# Antibody Fv design against a TRM112-like protein

Target, multifunctional methyltransferase subunit TRM112-like protein from Protostomia: MKLLTHNFLSSRFLKNVTTGYPLKLTIEEKNVVEAEIDVNFLKNVMVKIDYAVLYEAAKSVGEDENLPSPNAIVDIDSLNEQQLKQLHRVLVCLDVVIGSLECPETGRIFPIRDGIPNLLVNEDEVS

Starting Fv: VH: QVQLLESGAVLARPGTSVKISCKASGFTVNNYVIHWVKQRPGQGLEWIGGNILAIDKTMYDPKFQGRVTITADTSTSTVFMELSSLRSEDTAVYYCARRFLLSLGYWGQGTLVTVSS VL: DIQMTQSPSSLSASVGDRVTITCKASQDISKWLSWYQQKPEKAPKSLIYYASDLEDGVPSRFSGSGSGTDYTLTISSLQPEDFATYYCLQDYTATGTFGGGTKVEIK

The two are predicted to dock like this:
């Protein structure tokens, strides 16, 4: 699972859940697959995501060193080389292979296996 | 309704083992983490461990590493905590708990374990 | 391994007093902190989650605040039923840690 995917996932579909966001991420195994930096892609992604949530997800998996601070507006063109590389790493290269996502309201666990989050639930769990 | 029902009080000798059960009702136990918490008489709460059954991951506080085993029987909706090599300082109430609203919102009634010679 | 330092360990107060209890984490825990009340011979009861959000049915005299490493529970006007022991818990990491507790006693 990419951290970009985490940024858009919620458990709102569960009954008795209002927001279900962000899902709490726990990691057992991560992998990094190198890719070329695409600055235009990074600019487009940054306008669509909740960056504070991305930062906390990266921190929870030990990948926050050199990430731009979530306390200020992130301007891609103002980042130093280390910040740009780390942002690219957490958005593009990092994969959570084994882990879990937890609904913040109910504690419901959704497994991540082989990099695939499984949010399938029984009919009695949805309204 | 969510309920956690623990096994009865135990009197044990030093150097033996104890296994405490926590029976869950009102939810599918495989879909949640059951946490274990220790409290010695007149003292504070200590987190022991918890299991993420859905990915076969069990987490332990380092102070309990090697002496605690958390297991589950999903067919009976029951989670177990086994504490080995018992010492006098293991005399405590042991709680099982489940998260709700970003906190430990559901608690068992507690199991008193008394370790005496 | 995250250490939680809770202070004071005990305090004496009168009904109507403002009470403040603090928890300090050894690292930034991003508001992953909850507060519990425990009365003798009973399981803990959750009061506050995510540093500042009240559990349903918890009186509004309880409030939580803080971020980063420093967190505070405040009781604005202590009531007779509030004499208990209070604990914080961090669960920022999968291996949660309780504070040492604060016993609130009648003066």
């Amino acid at each position: 699972m990419k951290l970009l995917t985490h940024n858009f996932l919620s458990s709102r579909f569960l009954k008795n859940v209002t927001t279900g966001y962000p899902l709490k991420l726990t990691i057992e195994e991560k992998n990094v697959v190198e890719a070329e930096i695409d600055v235009n892609f990074l600019k487009n992604v940054m306008v669509k995501i909740d960056y504070a949530v991305l930062y906390e997800a990266a921190k929870s998996v030990g990948e926050d060193e050199n990430l731009p601070s979530p306390n200020a507006i992130v301007d891609i063109d103002s980042l130093n080389e280390q910040q740009l590389k780390q942002l690219h790493r957490v958005l593009v290269c990092l994969d959570v292979v084994i882990g879990s996502l937890e609904c913040p309201e109910t504690g419901r666990i959704f497994p991540i296996r082989d990099g695939i989050p499984n949010l399938l639930v029984n009919e009695d769990e949805v309204s | 309704q969510v309920q956690l029902l623990e096994s009865g009080a135990v009197l044990a000798r030093p150097g033996t083992s104890v296994k405490i059960s926590c029976k869950a009702s009102g939810f599918t136990v495989n879909n949640y983490v059951i946490h274990w918490v220790k409290q010695r008489p007149g003292q504070g709460l200590e987190w022991i461990g918890g299991n993420i059954l859905a990915i076969d991951k069990t987490m332990y506080d380092p102070k309990f590493q090697g002496r605690v085993t958390i297991t589950a029987d999903t067919s009976t909706s029951t989670v177990f905590m086994e504490l080995s090599s018992l010492r006098s300082e293991d005399t405590a109430v042991y709680y099982c708990a489940r998260r709700f609203l970003l906190s430990l919102g559901y608690w068992g009634q507690g199991t008193l374990v008394t370790v005496s010679s | 391994d995250i250490q939680m330092t809770q202070s004071p360990s005990s305090l004496s107060a009168s009904v109507g007093d403002r009470v403040t209890i603090t928890c300090k984490a050894s690292q930034d825990i991003s508001k992953w902190l909850s507060w519990y009340q425990q009365k003798p011979e009973k399981a803990p009861k959750s009061l506050i989650y995510y540093a500042s959000d009240l559990e349903d049915g918890v009186p509004s005299r309880f409030s939580g605040s803080g971020s980063g490493t420093d967190y505070t529970l405040t009781i604005s006007s202590l009531q007779p039923e509030d004499f208990a022991t209070y604990y914080c818990l961090q669960d920022y990491t999968a291996t949660g840690t309780f504070g040492g507790g604060t016993k609130v006693e009648i003066k």

The site spans strands carrying Lys24, Glu28, Glu102 and Gly107–Pro111, loop residues Pro104–Thr106 and Arg113, and helical Glu56 and Lys59. Binder residues are prefixed H: (heavy) or L: (light), target residues are unprefixed, and numbering is sequential along each chain.

Each round mutates the template, meaning the best design so far. All structures and binding outcomes here are model predictions, not experimental findings.

## Round 1

The binder bearing H:Tyr32Trp and H:Leu102Ala is predicted to engage the target less tightly than the template does. H:Trp32 still lies against Gly107 and Arg108 and gains a hydrogen bond to the Thr106 backbone, but H:Arg98 loses its own. The shortened H:Ala102 gives up packing on Pro104, and the H:Asp56–Arg113 salt bridge disappears. These losses may outweigh the gain.

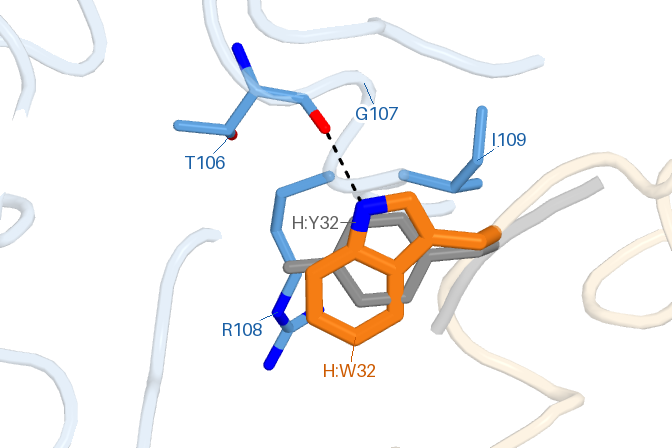
H:Tyr32Trp beside Thr106–Ile109, with the old side chain gray, the new one orange and target residues blue. Throughout, dashed lines are the polar contacts of just the one model drawn; a bond that most other predictions lack is treated as absent in the text.

## Round 2

The H:Val33Leu, H:Phe100Asn variant has its predicted binding judged far worse than the template's. H:Val33 rests on Ile109, while H:Phe100 only grazes Glu105 and Thr106. The variant has no reliable pose, so contacts cannot show which mutation is responsible.

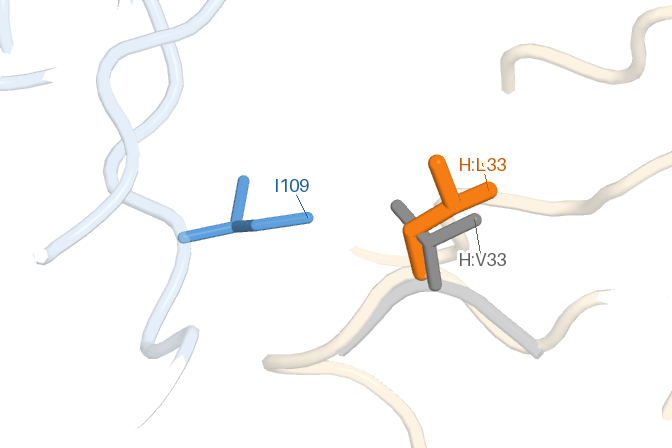
H:Val33Leu near Ile109.

## Round 3

In the H:Arg99Asp, H:Phe100Leu variant, modelled recognition of the target is much poorer, with no dependable binding geometry. H:Arg99, in CDR-H3, forms a salt bridge with Glu102 despite the like charge of nearby Lys24. Aspartate cannot keep that bridge and may repel Glu102.

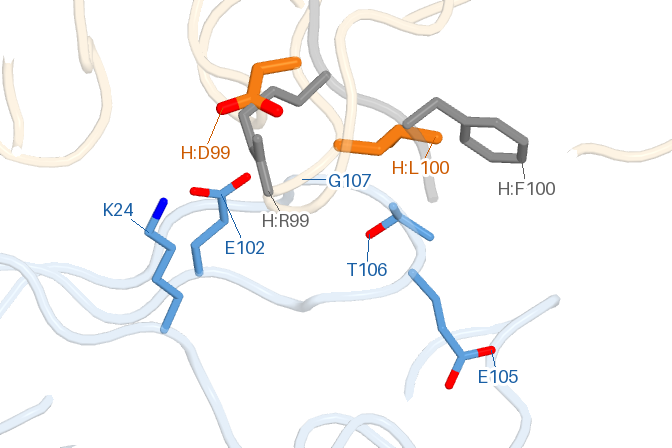
H:Arg99Asp and H:Phe100Leu overlaid on the template pose, near Lys24, Glu102, Glu105 and Thr106.

## Round 4

Introducing H:Ile52Trp and H:Arg99Ser is expected to lower binding sharply, and the model cannot place the variant with confidence. Serine lacks the charge and reach to pair with Glu102. Tryptophan may also be too bulky where H:Ile52 meets Thr26.

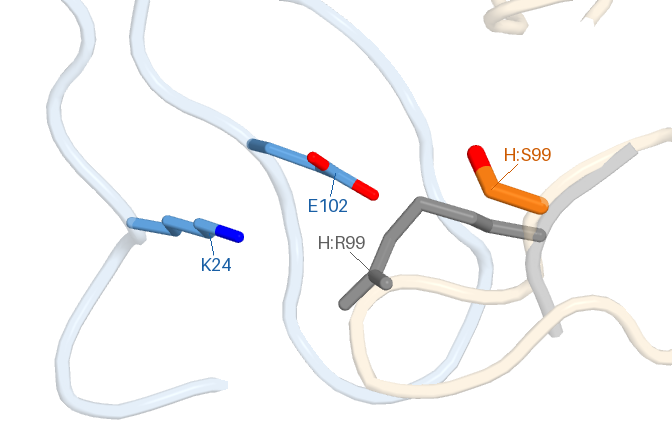
H:Arg99Ser overlaid on the template pose, near Lys24 and Glu102.

## Round 5

In silico, the H:Asn31Lys, H:Ala54Leu variant's affinity declines steeply, leaving its pose uncertain. H:Asn31 hydrogen-bonds to Arg108 and pairs backbone to backbone with Ile109, while H:Ala54 sits against Pro111. Lysine may be repelled by Arg108, and leucine may crowd the proline.

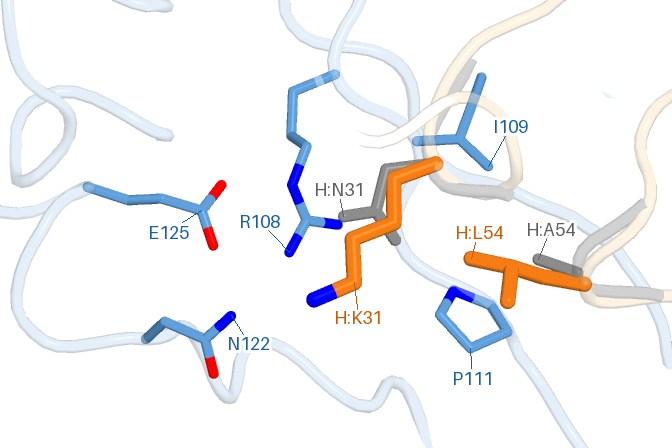
H:Asn31Lys and H:Ala54Leu near Arg108, Ile109 and Pro111.

## Round 6

Given L:Ser30Asp and L:Trp32Met, the variant is expected to fall short of the template in binding. These CDR-L1 mutations remove a hydrogen bond to Glu56 and ring packing on Lys24, and neither new residue makes a lasting contact. L:Tyr92 also loses its packing on Lys59. Aspartate probably suits the acidic Glu56 poorly, and methionine offers Lys24 no flat face.

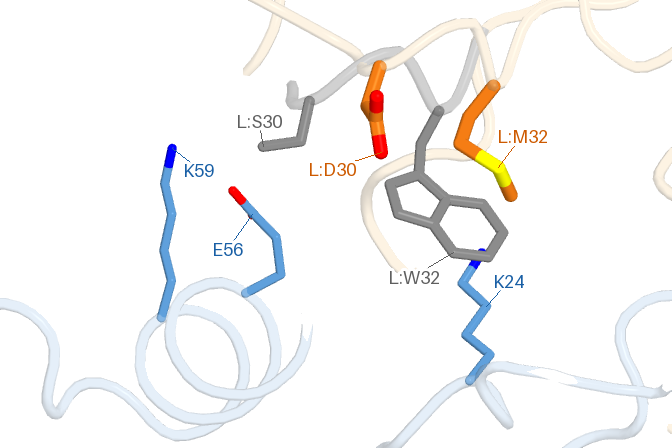
L:Ser30Asp and L:Trp32Met near Lys24, Glu56 and Lys59.

## Round 7

The binder bearing H:Asp56Gly and H:Leu101Ile is predicted to engage the target far less tightly, without a settled pose. Glycine cannot form the salt bridge to Arg113. H:Leu101 makes a backbone hydrogen bond with Glu105, which isoleucine, branching closer to the main chain, might distort.

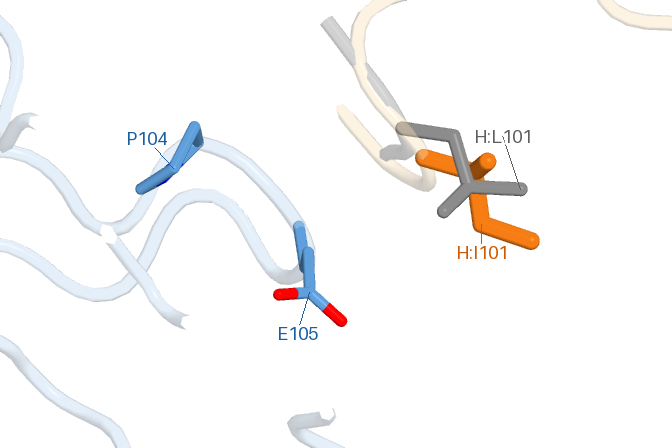
H:Leu101Ile beside Pro104 and Glu105.

## Round 8

The H:Tyr32Ala, H:Leu101Phe variant has its computed binding judged far worse, and no trustworthy complex emerges. Alanine removes the CDR-H1 ring that covers Gly107 and Arg108, plausibly leaving a gap. The effect of phenylalanine next to Glu105 cannot be separated from this.

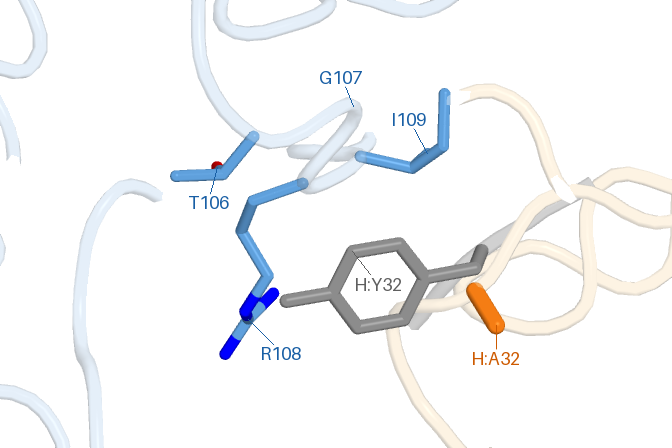
H:Tyr32Ala overlaid on the template pose, beside Thr106–Ile109.

## Round 9

In the H:Ile55His, L:Tyr92Trp variant, predicted recognition is much poorer and the docking is unresolved. H:Ile55, in CDR-H2, occupies a nonpolar patch formed by Ile98, Gly99 and Pro111, which may disfavor polar histidine. Tryptophan could also disturb the fit of L:Tyr92 against Lys59.

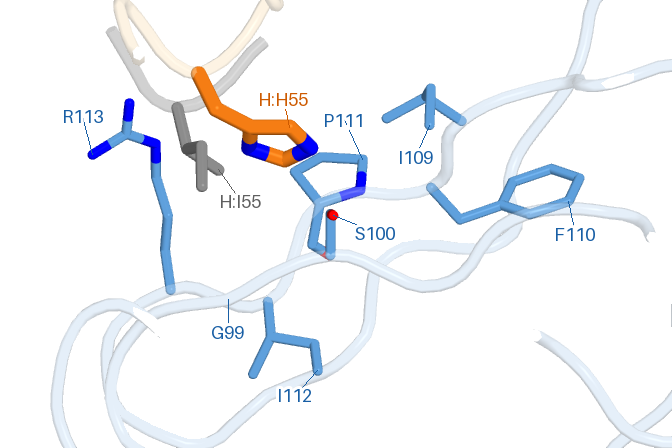
H:Ile55His overlaid on the template pose, near Gly99, Pro111 and Arg113.

## Round 10

Introducing H:Phe100Tyr and L:Ala94Lys is predicted to raise binding greatly, and this variant becomes the template. H:Tyr100 packs against Thr106, which phenylalanine only brushed. In CDR-L3, where alanine scarcely reached Thr26, L:Lys94 forms a salt bridge with Glu28.

H:Lys57 gives up its own bridge to Glu28 and its hydrogen bond to the Ile27 backbone, and H:Ile52 leaves Thr26. The light-chain lysine may be a better-placed partner for Glu28, though the two mutations are not tested separately.

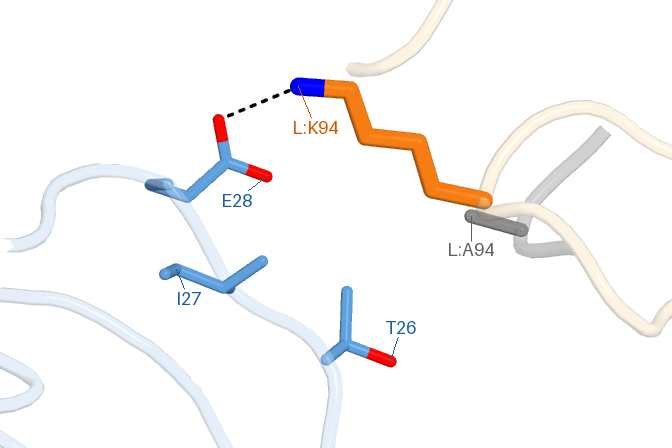
L:Ala94Lys near Thr26, Ile27 and Glu28.

## Round 11

In silico, the H:Val33Arg, H:Tyr100Phe variant's affinity is about on par with the template's, and the template is kept. H:Arg33 largely loses contact with Ile109, while L:Tyr92 gains packing on Ser60. Phenylalanine now meets Thr106 as tyrosine does, so the hydroxyl looks dispensable. This points to L:Lys94 as the source of the previous gain, without isolating it.

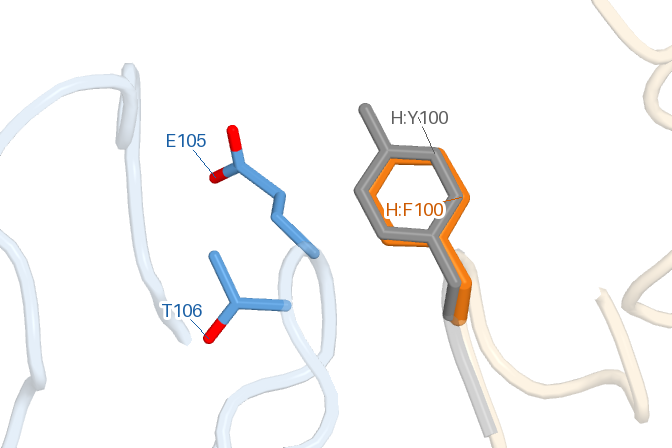
H:Tyr100Phe beside Glu105 and Thr106.

## Round 12

Given H:Tyr32Leu and H:Lys57Ser, the variant is expected to fall far short of the template in binding, and it has no convincing pose. Leucine may not reproduce the flat contact with Gly107 and Arg108. Serine is probably too short to keep the packing of H:Lys57 against Glu28.

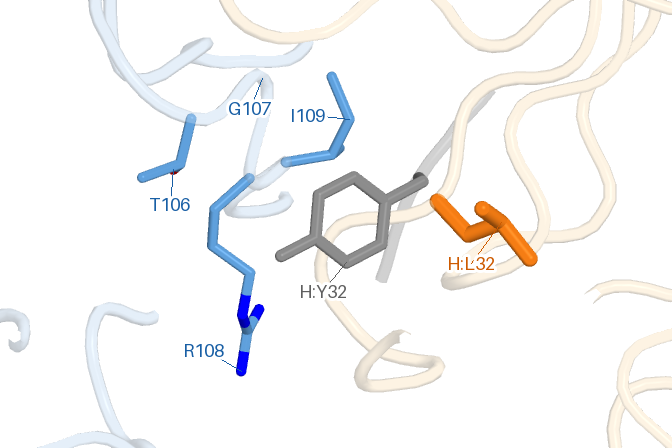
H:Tyr32Leu overlaid on the template pose, beside Thr106–Ile109.

## Round 13

The binder bearing H:Tyr32Arg and L:Lys94Asp is predicted to engage the target far less tightly and cannot be positioned reliably. Both mutations could bring like charges together: arginine replaces the ring on Arg108, and aspartate replaces the salt-bridge partner of Glu28.

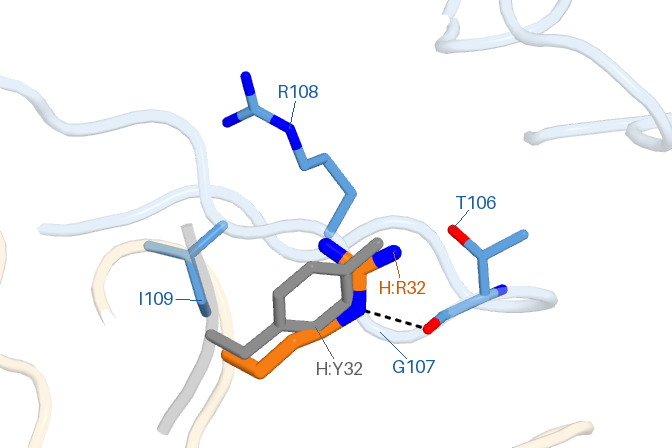
H:Tyr32Arg beside Thr106–Ile109.

## Round 14

The H:Leu101Lys, L:Gly96Trp variant has its predicted binding judged better, and it becomes the template. H:Lys101 keeps leucine's backbone hydrogen bond and packing with Glu105, and neither residue at L:96 holds a stable target contact. The contacts therefore do not explain the gain. Lysine may complement the charge of Glu105, though no salt bridge appears, or tryptophan may steady the binder internally.

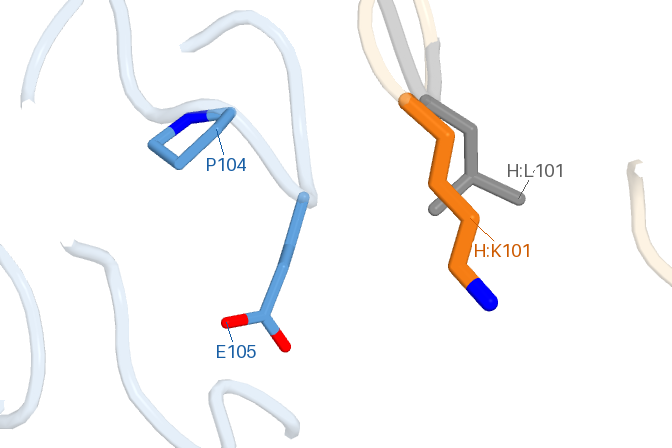
H:Leu101Lys beside Pro104 and Glu105.

## Round 15

In the H:Asn31Ser, H:Tyr32Asp variant, computed recognition is much poorer, with no well-defined complex. Both original residues pack on Arg108, and H:Asn31 also hydrogen-bonds to it. Aspartate offers an opposite charge, but the two short side chains probably cover too little of this surface.

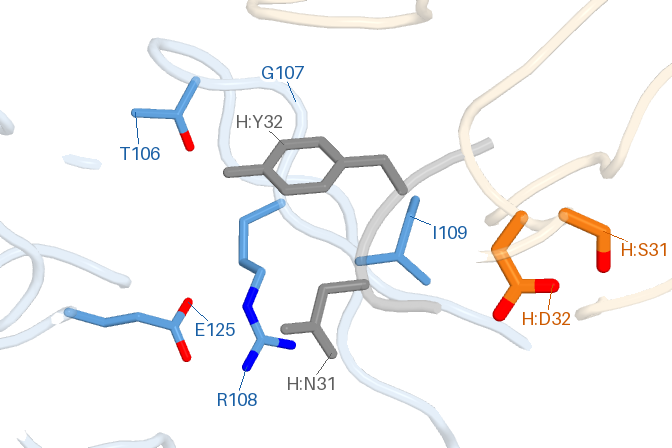
H:Asn31Ser and H:Tyr32Asp overlaid on the template pose, near Gly107, Arg108 and Ile109.

## Round 16

Introducing H:Tyr32Phe and H:Ile55Phe is expected to lower binding. H:Phe32 preserves the contacts with Gly107 and Arg108. H:Phe55 stays on the nonpolar patch but trades Arg113 for Ser100 and Ile112. L:Lys94 loses a hydrogen bond to the Ile27 backbone, although new contacts form with Glu125, Lys59 and Ser60. The larger ring at H:55 may shift the fit, but the contacts give no clear cause.

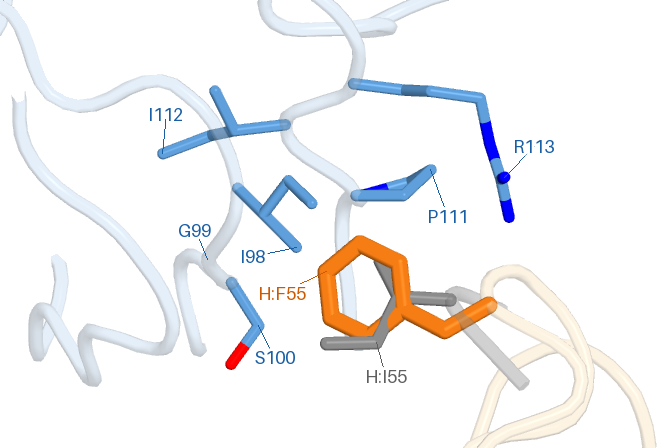
H:Ile55Phe near Ile98–Ser100 and Pro111–Arg113.

## Final design

The best design comes from round 14 and carries H:Phe100Tyr, H:Leu101Lys, L:Ala94Lys and L:Gly96Trp. It has a confidently modelled interface and is predicted to bind far better than the starting Fv.

Final Fv: VH: QVQLLESGAVLARPGTSVKISCKASGFTVNNYVIHWVKQRPGQGLEWIGGNILAIDKTMYDPKFQGRVTITADTSTSTVFMELSSLRSEDTAVYYCARRYKLSLGYWGQGTLVTVSS VL: DIQMTQSPSSLSASVGDRVTITCKASQDISKWLSWYQQKPEKAPKSLIYYASDLEDGVPSRFSGSGSGTDYTLTISSLQPEDFATYYCLQDYTKTWTFGGGTKVEIK

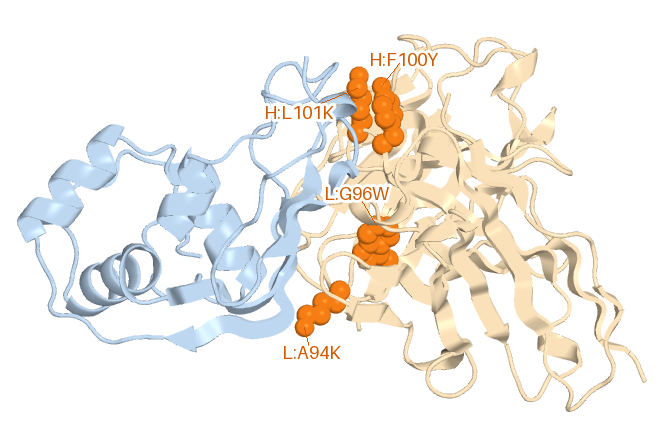
The final complex, with the target pale blue, the binder pale orange and side chains that differ from the start as orange spheres.

## What the target wants

Because all mutations come in pairs, preferences at single positions are inferences. The predictions favor positive side chains facing the target's glutamates: L:Lys94 at Glu28, H:Arg99 at Glu102 and, less certainly, H:Lys101 at Glu105.

They also favor aromatic rings at H:32 over Gly107 and Arg108, at H:100 beside Thr106 and at L:32 against Lys24. Tyrosine fares best at H:32, where only aromatic replacements retain a confident pose, while either tyrosine or phenylalanine serves at H:100.

Small polar H:Asn31 and L:Ser30 supply hydrogen bonds to Arg108 and Glu56, and L:Asp28 pairs with Lys59. Aliphatic H:Ala54 and H:Ile55 suit the Pro111 patch, as H:Leu102 suits Pro104. H:33 appears to tolerate losing its packing on Ile109.

The predictions argue against acidic residues at H:99, L:30 or L:94, basic residues beside Arg108, nonaromatic residues at H:32, and bulkier or polar side chains on the Pro111 patch.